# Reading a nanobody interface through its mutations: a DUF2442 target

The target is a DUF2442 domain-containing protein from Hyphomicrobiales: MKKLPRVATAEPVIHGVLKLIFLDGYEGVIDLRPLIARGKVFTWLQDPENFSGVRVDEYGHSISWTDESGYTLDFGADSLRRDCERQAEIHKLMVG

The starting binder is a nanobody (VHH): EVQLVESGGRLVRTGGSLRLSCAASGDTSGILSMGWFRQAPGKEREVVAEIVFELDPSWHADFVKGRFTISRDNAKNTVYLQMNSLKPEDTAVYYCAAAGDSLTGGDVDHWGQGTQVTVSS

Predicted complex (target, then binder):
Amino acid sequence: MKKLPRVATAEPVIHGVLKLIFLDGYEGVIDLRPLIARGKVFTWLQDPENFSGVRVDEYGHSISWTDESGYTLDFGADSLRRDCERQAEIHKLMVG
Amino acid sequence: EVQLVESGGRLVRTGGSLRLSCAASGDTSGILSMGWFRQAPGKEREVVAEIVFELDPSWHADFVKGRFTISRDNAKNTVYLQMNSLKPEDTAVYYCAAAGDSLTGGDVDHWGQGTQVTVSS
């Protein structure tokens, strides 16, 4: 697909869960708790203070966190949008 | 068994670009992440970049920041390393790696055979 989504805001709803608003007005919630629990690269995000430090790229192409070592963990807007849409589609299937 | 097949390594000039590919095949159900390590002669293997298969978050080591980008095909167990602005110190064997946990600080479960990248001055 040639249209690239862009993130306008990313806000923690609870630890491990973000509300995302995209520049086109789409709103979605993404639950990162399963990912945060699985890998060592996510271990420092298990601290709510660190998780709350999420940043949106200046042009909305990604969200990111930077750990204490200076490494930046990036989630691309296209992947975030696909997951929001996938979860919304699964929800429709479960209730329909 | 999981098999990791790298490709793309070659000789390039300083400032050049390369794209490495790694395809995972076999029973990939236990793989959480894939990424790239490199090993220069006489040095220890060091992590370059990692991508996690759920939501495709990625990170890159400081020594490649802004120059290398890891990515993945959404529907495949194939990862890529786009390498730009190459320097002679990037000369190394690059290994694809896969794990059921993080590549950094965890045990790598599977290694590729490596692909040589040589950057000439």
């Amino acid at each position: 697909m040639k249209k690239l989504p862009r993130v306008a805001t990313a806000e923690p709803v609870i630890h491990g869960v973000l509300k995302l608003i995209f520049l086109d007005g789409y709103e979605g919630v993404i639950d990162l708790r399963p990912l945060i629990a699985r890998g060592k690269v996510f271990t420092w995000l298990q601290d709510p203070e660190n998780f709350s430090g999420v940043r949106v790229d200046e042009y909305g192409h990604s969200i990111s966190w930077t750990d204490e070592s200076g490494y930046t963990l990036d989630f691309g807007a296209d992947s975030l949008r696909r997951d929001c849409e996938r979860q919304a589609e699964i929800h429709k299937l479960m209730v329909g | 068994e999981v098999q990791l097949v790298e490709s793309g390594g070659r000789l390039v000039r300083t400032g050049g670009s390369l794209r490495l590919s790694c395809a995972a095949s076999g029973d990939t159900s236990g793989i959480l992440s894939m990424g790239w390590f490199r090993q220069a002669p006489g040095k220890e293997r060091e992590v370059v970049a990692e991508i996690v298969f759920e939501l495709d978050p990625s990170w890159h080591a400081d020594f490649v920041k802004g120059r290398f980008t890891i990515s993945r095909d959404n529907a495949k167990n194939t990862v890529y390393l786009q390498m730009n602005s190459l320097k002679p110190e990037d000369t190394a064997v690059y290994y694809c790696a896969a794990a059921g946990d993080s590549l950094t600080g965890g045990d790598v479960d599977h290694w590729g055979q490596g692909t040589q990248v040589t950057v000439s001055s």

The site combines a strand region (target G70 to G76), helical residues including L35, R38, F42 and D83, and a loop carrying K40 and V41. The starting binder meets it mostly through its CDR2 loop. Numbering is sequential along each chain and follows no antibody scheme.

All structures and outcomes here are computational predictions, and none has been measured experimentally. Each candidate is built from, and compared with, the parent sequence, meaning the best design so far.

## W59P

Binder W59, in CDR2, rests against target Y71. W59P is expected to weaken binding. The model cannot place this candidate reliably. Proline removes the aromatic ring and constrains the backbone beside binder S58, which hydrogen-bonds to the target's strand, so either change could be responsible.

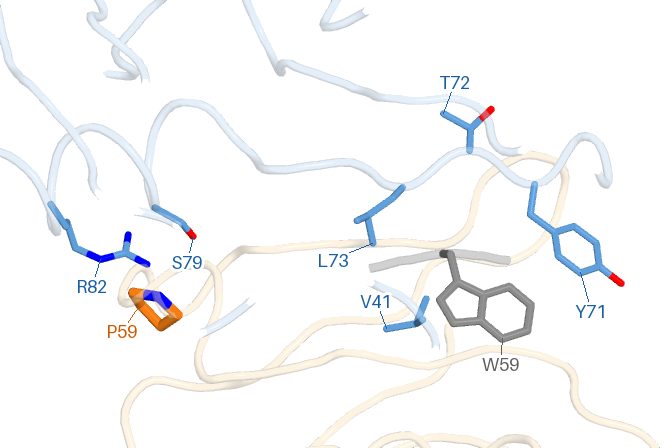
W59P laid onto the parent's pose, with the old side chain gray, the new one orange, and target residues including V41, Y71 and L73 blue. Here and below, any dashes link polar atoms that lie close in one sampled model; a bond that most other predictions lack is treated as absent in the text.

## L32D

Binder L32, in CDR1, leans on target R38. For predicted binding, L32D is highly beneficial, and the candidate becomes the parent sequence.

The aspartate only grazes R38, but contacts shift elsewhere. Binder H60 gains a backbone hydrogen bond with target T72, while binder A61 and D62 meet target Y71 and G70. Binder E54 loses its salt bridge to R38, and binder P57 leaves target L73. The gain may come from this longer fit along the strand.

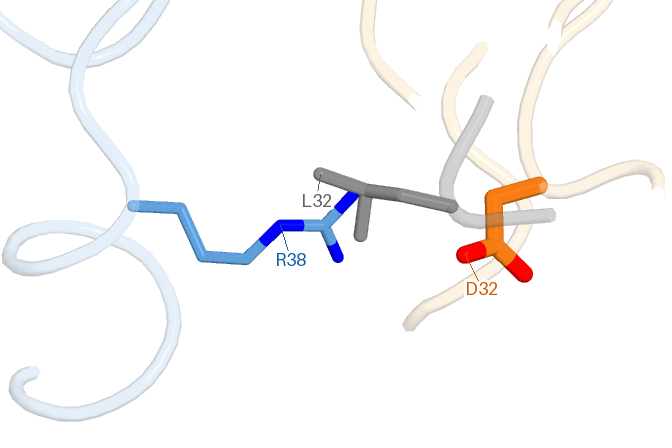
L32D beside target R38.

## L55A

Binder L55, in CDR2, nestles among target L35, F75 and D83. Carrying L55A, the binder forms a much weaker predicted interaction than the parent sequence. No dependable bound arrangement emerges. Alanine is probably too short to fill this largely hydrophobic spot.

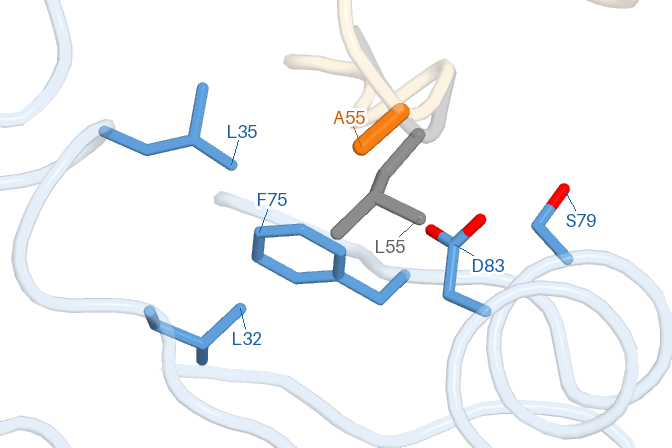
L55A with target L35, F75 and D83.

## L55Y

Tyrosine now replaces the same leucine against target L35, F75 and D83. The candidate is computed to fall far below the parent sequence, and its placement is uncertain. A flat ring with a polar tip may fit poorly where a branched aliphatic group sat.

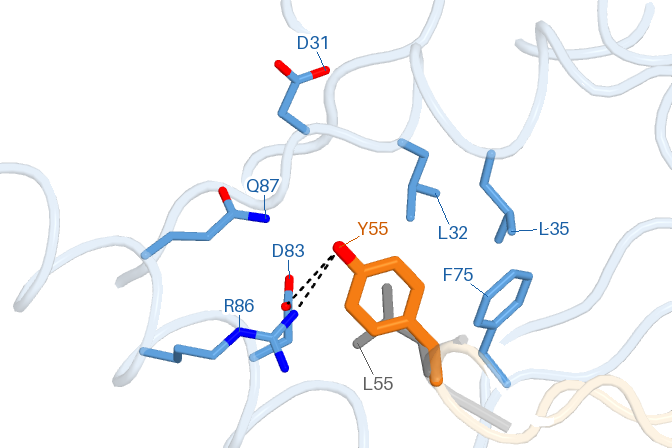
L55Y with target L35, F75, D83 and R86.

## D32N

Binder D32, which brushes target R38, becomes its neutral amide. The D32N variant is predicted to engage the target far less strongly than the parent sequence.

Asparagine keeps the faint contact, binder E54 regains its salt bridge to R38, and binder D107 forms one with target K40. The E54 bridge was also present with leucine here, so it may mark a less favorable arrangement, though the contacts do not explain so large a loss.

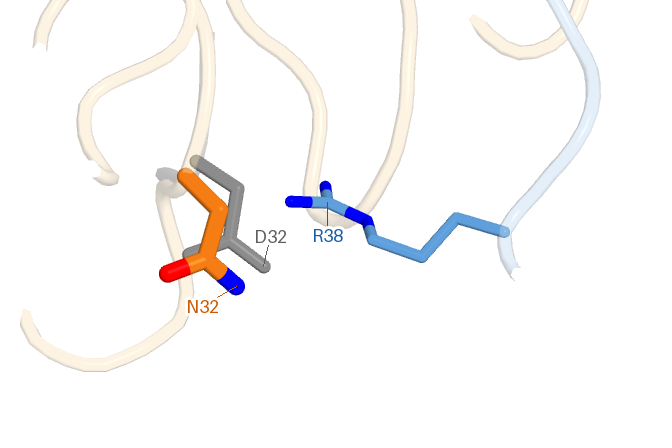
D32N beside target R38.

## T104R

Binder T104, in CDR3, sits against target V41. Modelling suggests that the binder loses affinity with T104R. Arginine keeps that contact, reaches target Y71 and forms a salt bridge with target D67. However, binder H60, A61 and D62 lose their strand contacts, which plausibly costs more than the new bridge provides.

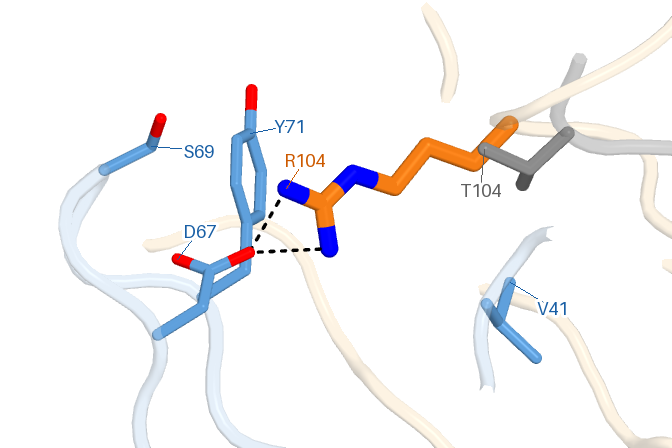
T104R with target V41, D67, S69 and Y71.

## L55R

This mutation puts a positive charge where binder L55 meets target L35, F75 and D83. L55R is expected to weaken binding sharply, and the model settles on no clear complex. Although D83 offers an opposite charge, burying arginine beside two hydrophobic residues is probably costly.

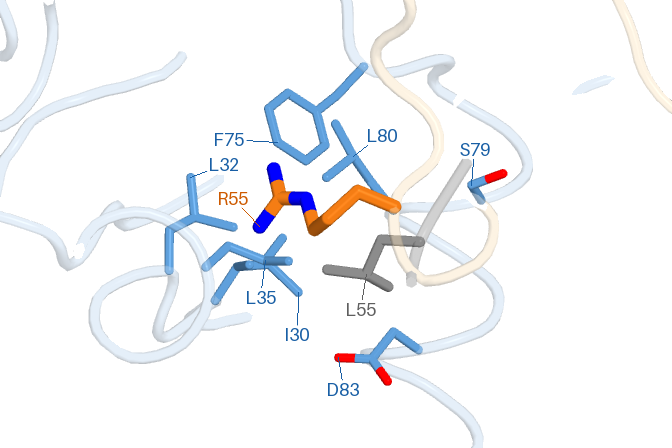
L55R laid onto the parent's pose, with target L35, F75 and D83.

## S58H

Binder S58, in CDR2, shares a backbone hydrogen bond with target D74. For predicted binding, S58H is very harmful. The candidate has no reliable docking position, so contacts cannot show why. The bond itself needs no particular side chain, but a ring this near the backbone may be hard to accommodate.

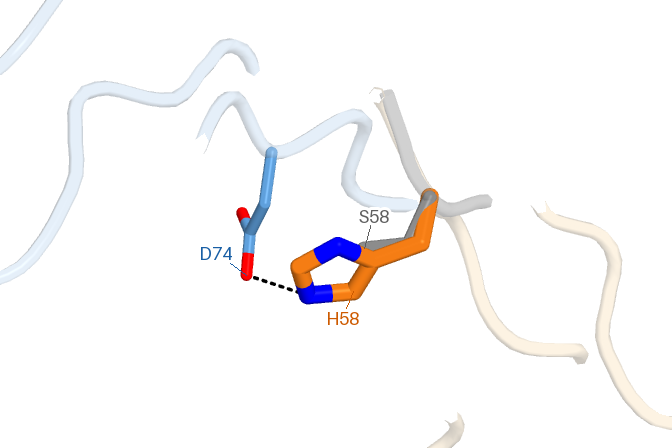
S58H beside target D74.

## L55W

Tryptophan, the largest side chain, takes the place of binder L55 among target L35, F75 and D83. With L55W, the modelled interaction is far weaker than that of the parent sequence. The binding geometry is unresolved. Hydrophobicity alone seems insufficient here, with size and shape also mattering.

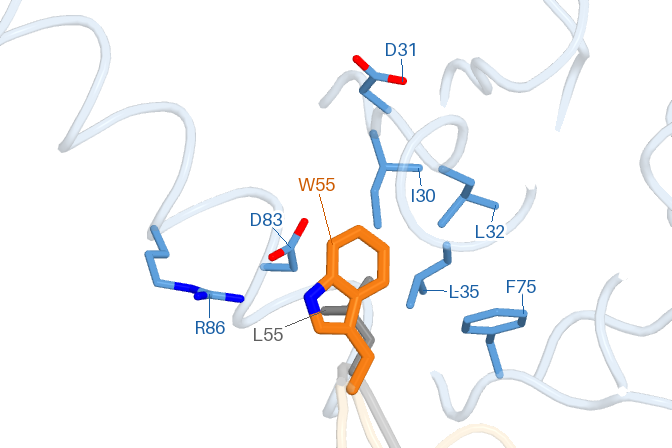
L55W with target I30, L35, F75 and D83.

## V52F and L55G

Binder V52, in CDR2, touches target F42, while binder L55 contacts target L35, F75 and D83. With V52F and L55G together, the binder is predicted to underperform the parent sequence badly, and no trustworthy pose appears. Losing the leucine is a likely contributor, given the other variants there, but the two effects cannot be separated.

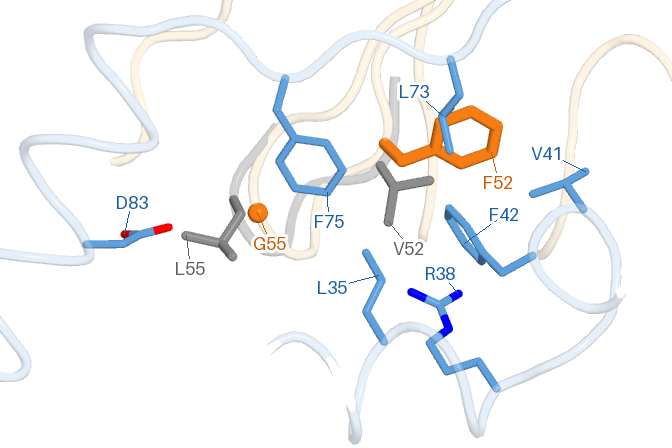
V52F and L55G with target L35, F42, F75 and D83.

## S58K and T104R

Two positive charges replace binder S58, backbone-bonded to target D74, and binder T104, next to target V41. This variant is expected to engage the target less strongly than the parent sequence.

Lysine keeps the backbone bond without adding a salt bridge, and arginine only skims target K40. Binder P57 and D101 gain contacts with target L73 and K40, but binder L55, H60 and A61 lose theirs with target L35, T72 and Y71. T104R alone also loosened the strand contacts, so lysine's share is unclear.

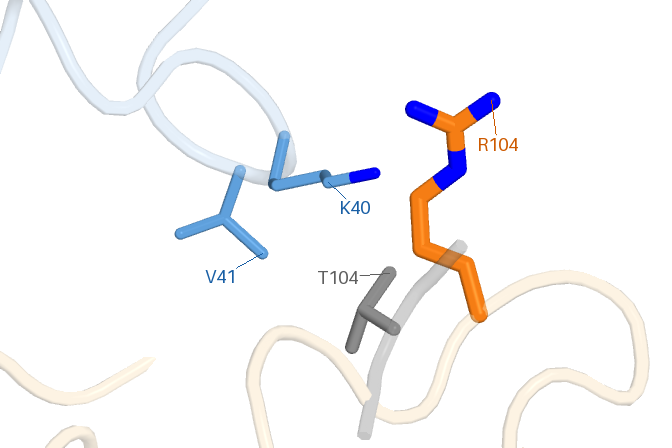
T104R with target K40 and V41.

## E50D

Binder E50, in CDR2, makes glancing contact with target V41. Modelling suggests that shortening it to aspartate lowers affinity. D50 has no lasting contact with the target. In CDR3, binder S102 shifts from target K40 to V41, while binder D101 settles against K40, so the loss may be indirect.

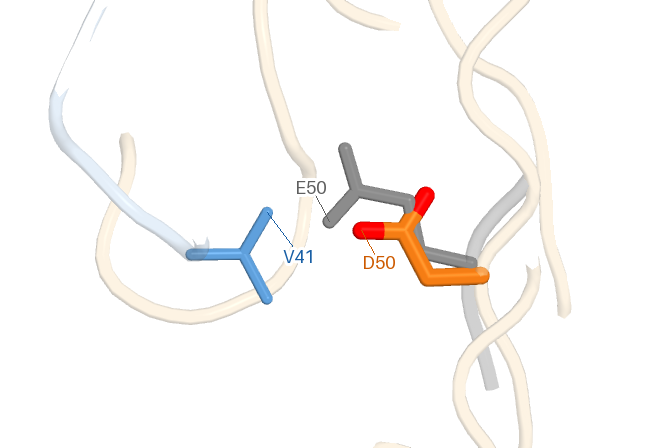
E50D beside target V41.

## G106Y

Binder G106, in CDR3, lies just within reach of target K40. G106Y is expected to weaken binding. The new ring lies against K40, but binder T104 loses target V41. The added bulk, or the loss of glycine's flexibility, may reshape the loop.

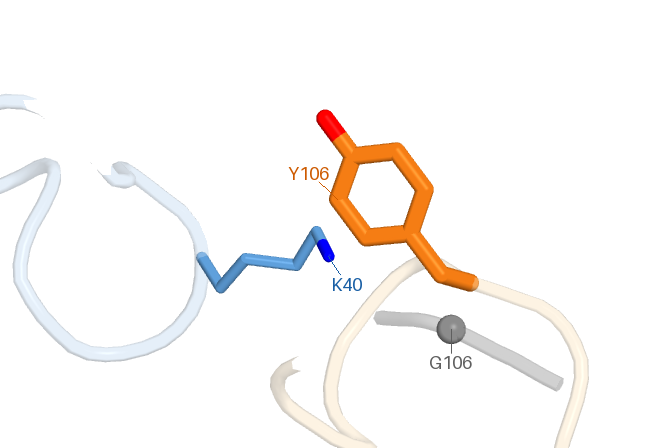
G106Y beside target K40.

## D32G and W59Y

Binder D32 lightly touches target R38, and binder W59 now contacts target V41, Y71 and L73. For predicted binding, D32G with W59Y is beneficial, and both mutations enter the parent sequence.

Glycine makes no steady target contact. Tyrosine retains tryptophan's partners and adds a hydrogen bond to target D67. That bond is a plausible reason for the gain, but neither mutation is tested alone. At least alongside Y59, binder position 32 does not appear to need a negative charge.

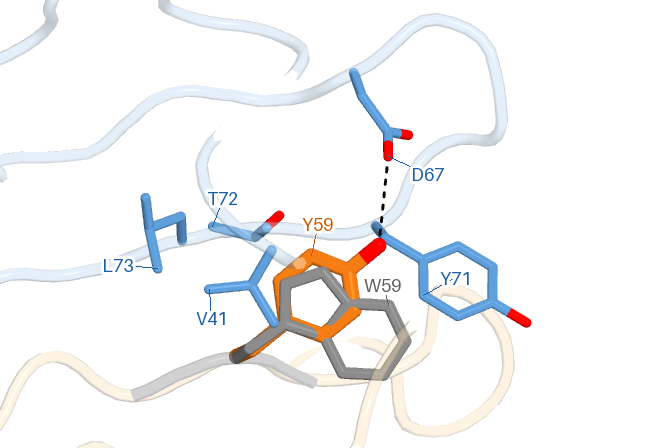
W59Y with target V41, D67, Y71 and L73.

## S58N and S102G

Binder S58 pairs with the backbone of target D74, and binder S102 rests against target K40. Carrying S58N and S102G, the binder forms a far weaker predicted interaction than the parent sequence. Asparagine preserves the backbone bond, but glycine scarcely reaches K40, and binder D101 loses its salt bridge to that lysine. A looser CDR3 grip may be the cause, although either mutation could contribute.

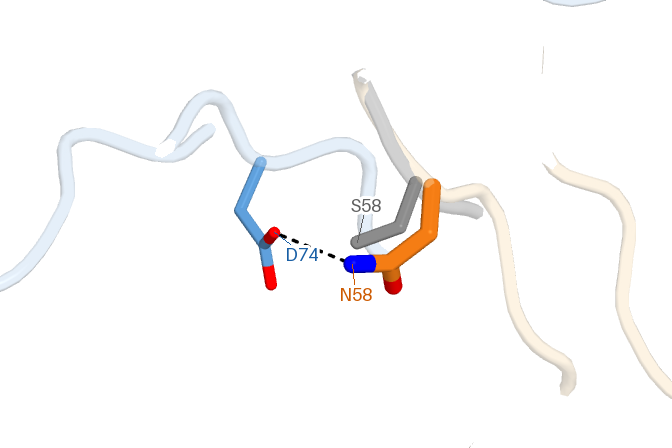
S58N beside target D74.

## T104W

Tryptophan replaces binder T104 beside target V41. The candidate is computed to perform about like the parent sequence, which is kept. The ring touches both V41 and target K40, suggesting room for bulk here but little reward for it.

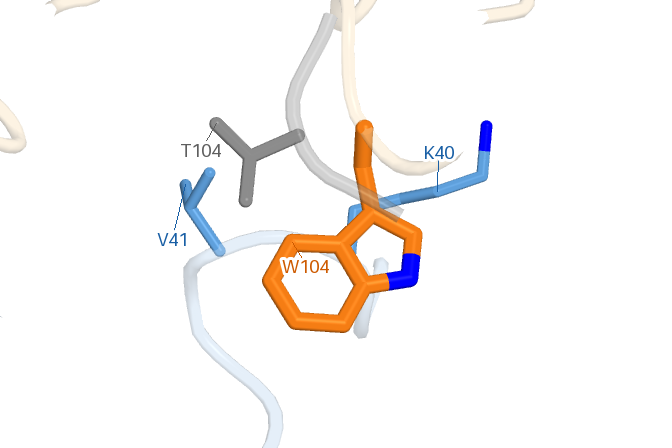
T104W with target K40 and V41.

## S58R

Arginine replaces binder S58, whose link to target D74 runs through the backbone. The S58R variant is predicted to engage the target more strongly than the parent sequence, and the mutation is kept.

The backbone bond remains, while the side chain lies along D74 and forms a salt bridge with it. Arginine's reach and forked, charged tip probably let it add to the pairing without disturbing it. Lysine, tried only alongside T104R, made no such bridge.

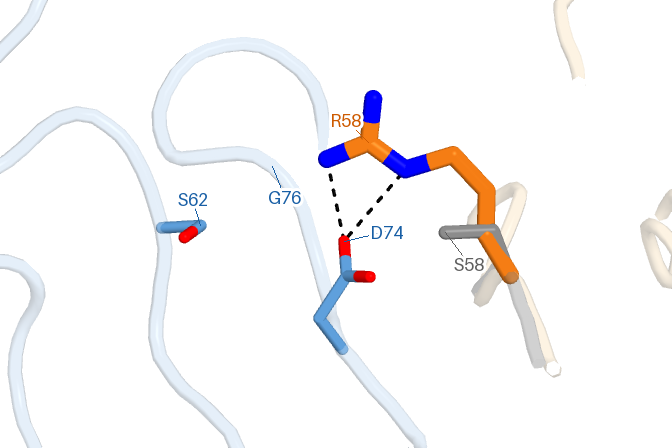
S58R with target S62, D74 and G76.

## The design with L32G, S58R and W59Y

The best design of the series, predicted to bind far better than the start, is: EVQLVESGGRLVRTGGSLRLSCAASGDTSGIGSMGWFRQAPGKEREVVAEIVFELDPRYHADFVKGRFTISRDNAKNTVYLQMNSLKPEDTAVYYCAAAGDSLTGGDVDHWGQGTQVTVSS

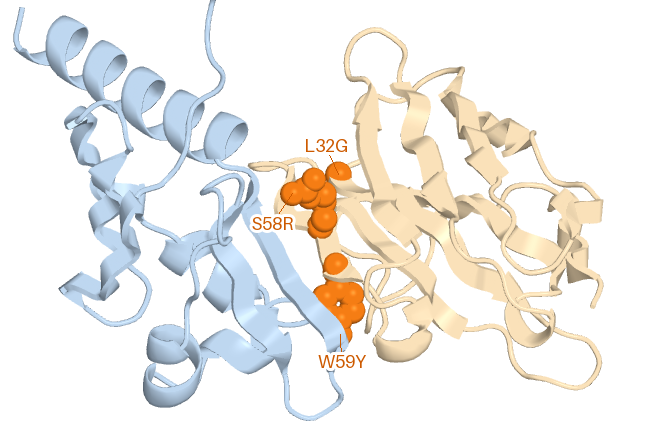
The whole final complex, with the target pale blue, the binder pale orange and the side chains that differ from the start as orange spheres.

## What this target wants from a binder

The predictions favor a hydrophobic CDR2 center, with binder V52 and P57 against target F42 and binder L55 among target L35, F75 and D83. Leucine is the preferred residue at 55, where smaller, aromatic and positively charged replacements all fare far worse.

Along the target's strand, they favor backbone bonds from binder positions 58 and 60 to D74 and T72, supported by framework residues A61 and D62. Arginine suits binder position 58, while histidine does not. Position 59 is best served by an aromatic ring over target V41, Y71 and L73, and proline is disfavored. The best design pairs tyrosine there with glycine at binder position 32, though the tyrosine's bond to target D67 is not evident in the final model. With W59 in place, aspartate at 32 far outperforms leucine or asparagine.

In CDR3, the models favor keeping D101 paired with target R38 and K40, S102 against K40, and threonine or tryptophan at 104 against V41. They argue against arginine at 104, tyrosine at 106 and shortening binder E50. Above all, a new salt bridge or ring contact is best judged together with the contacts it displaces.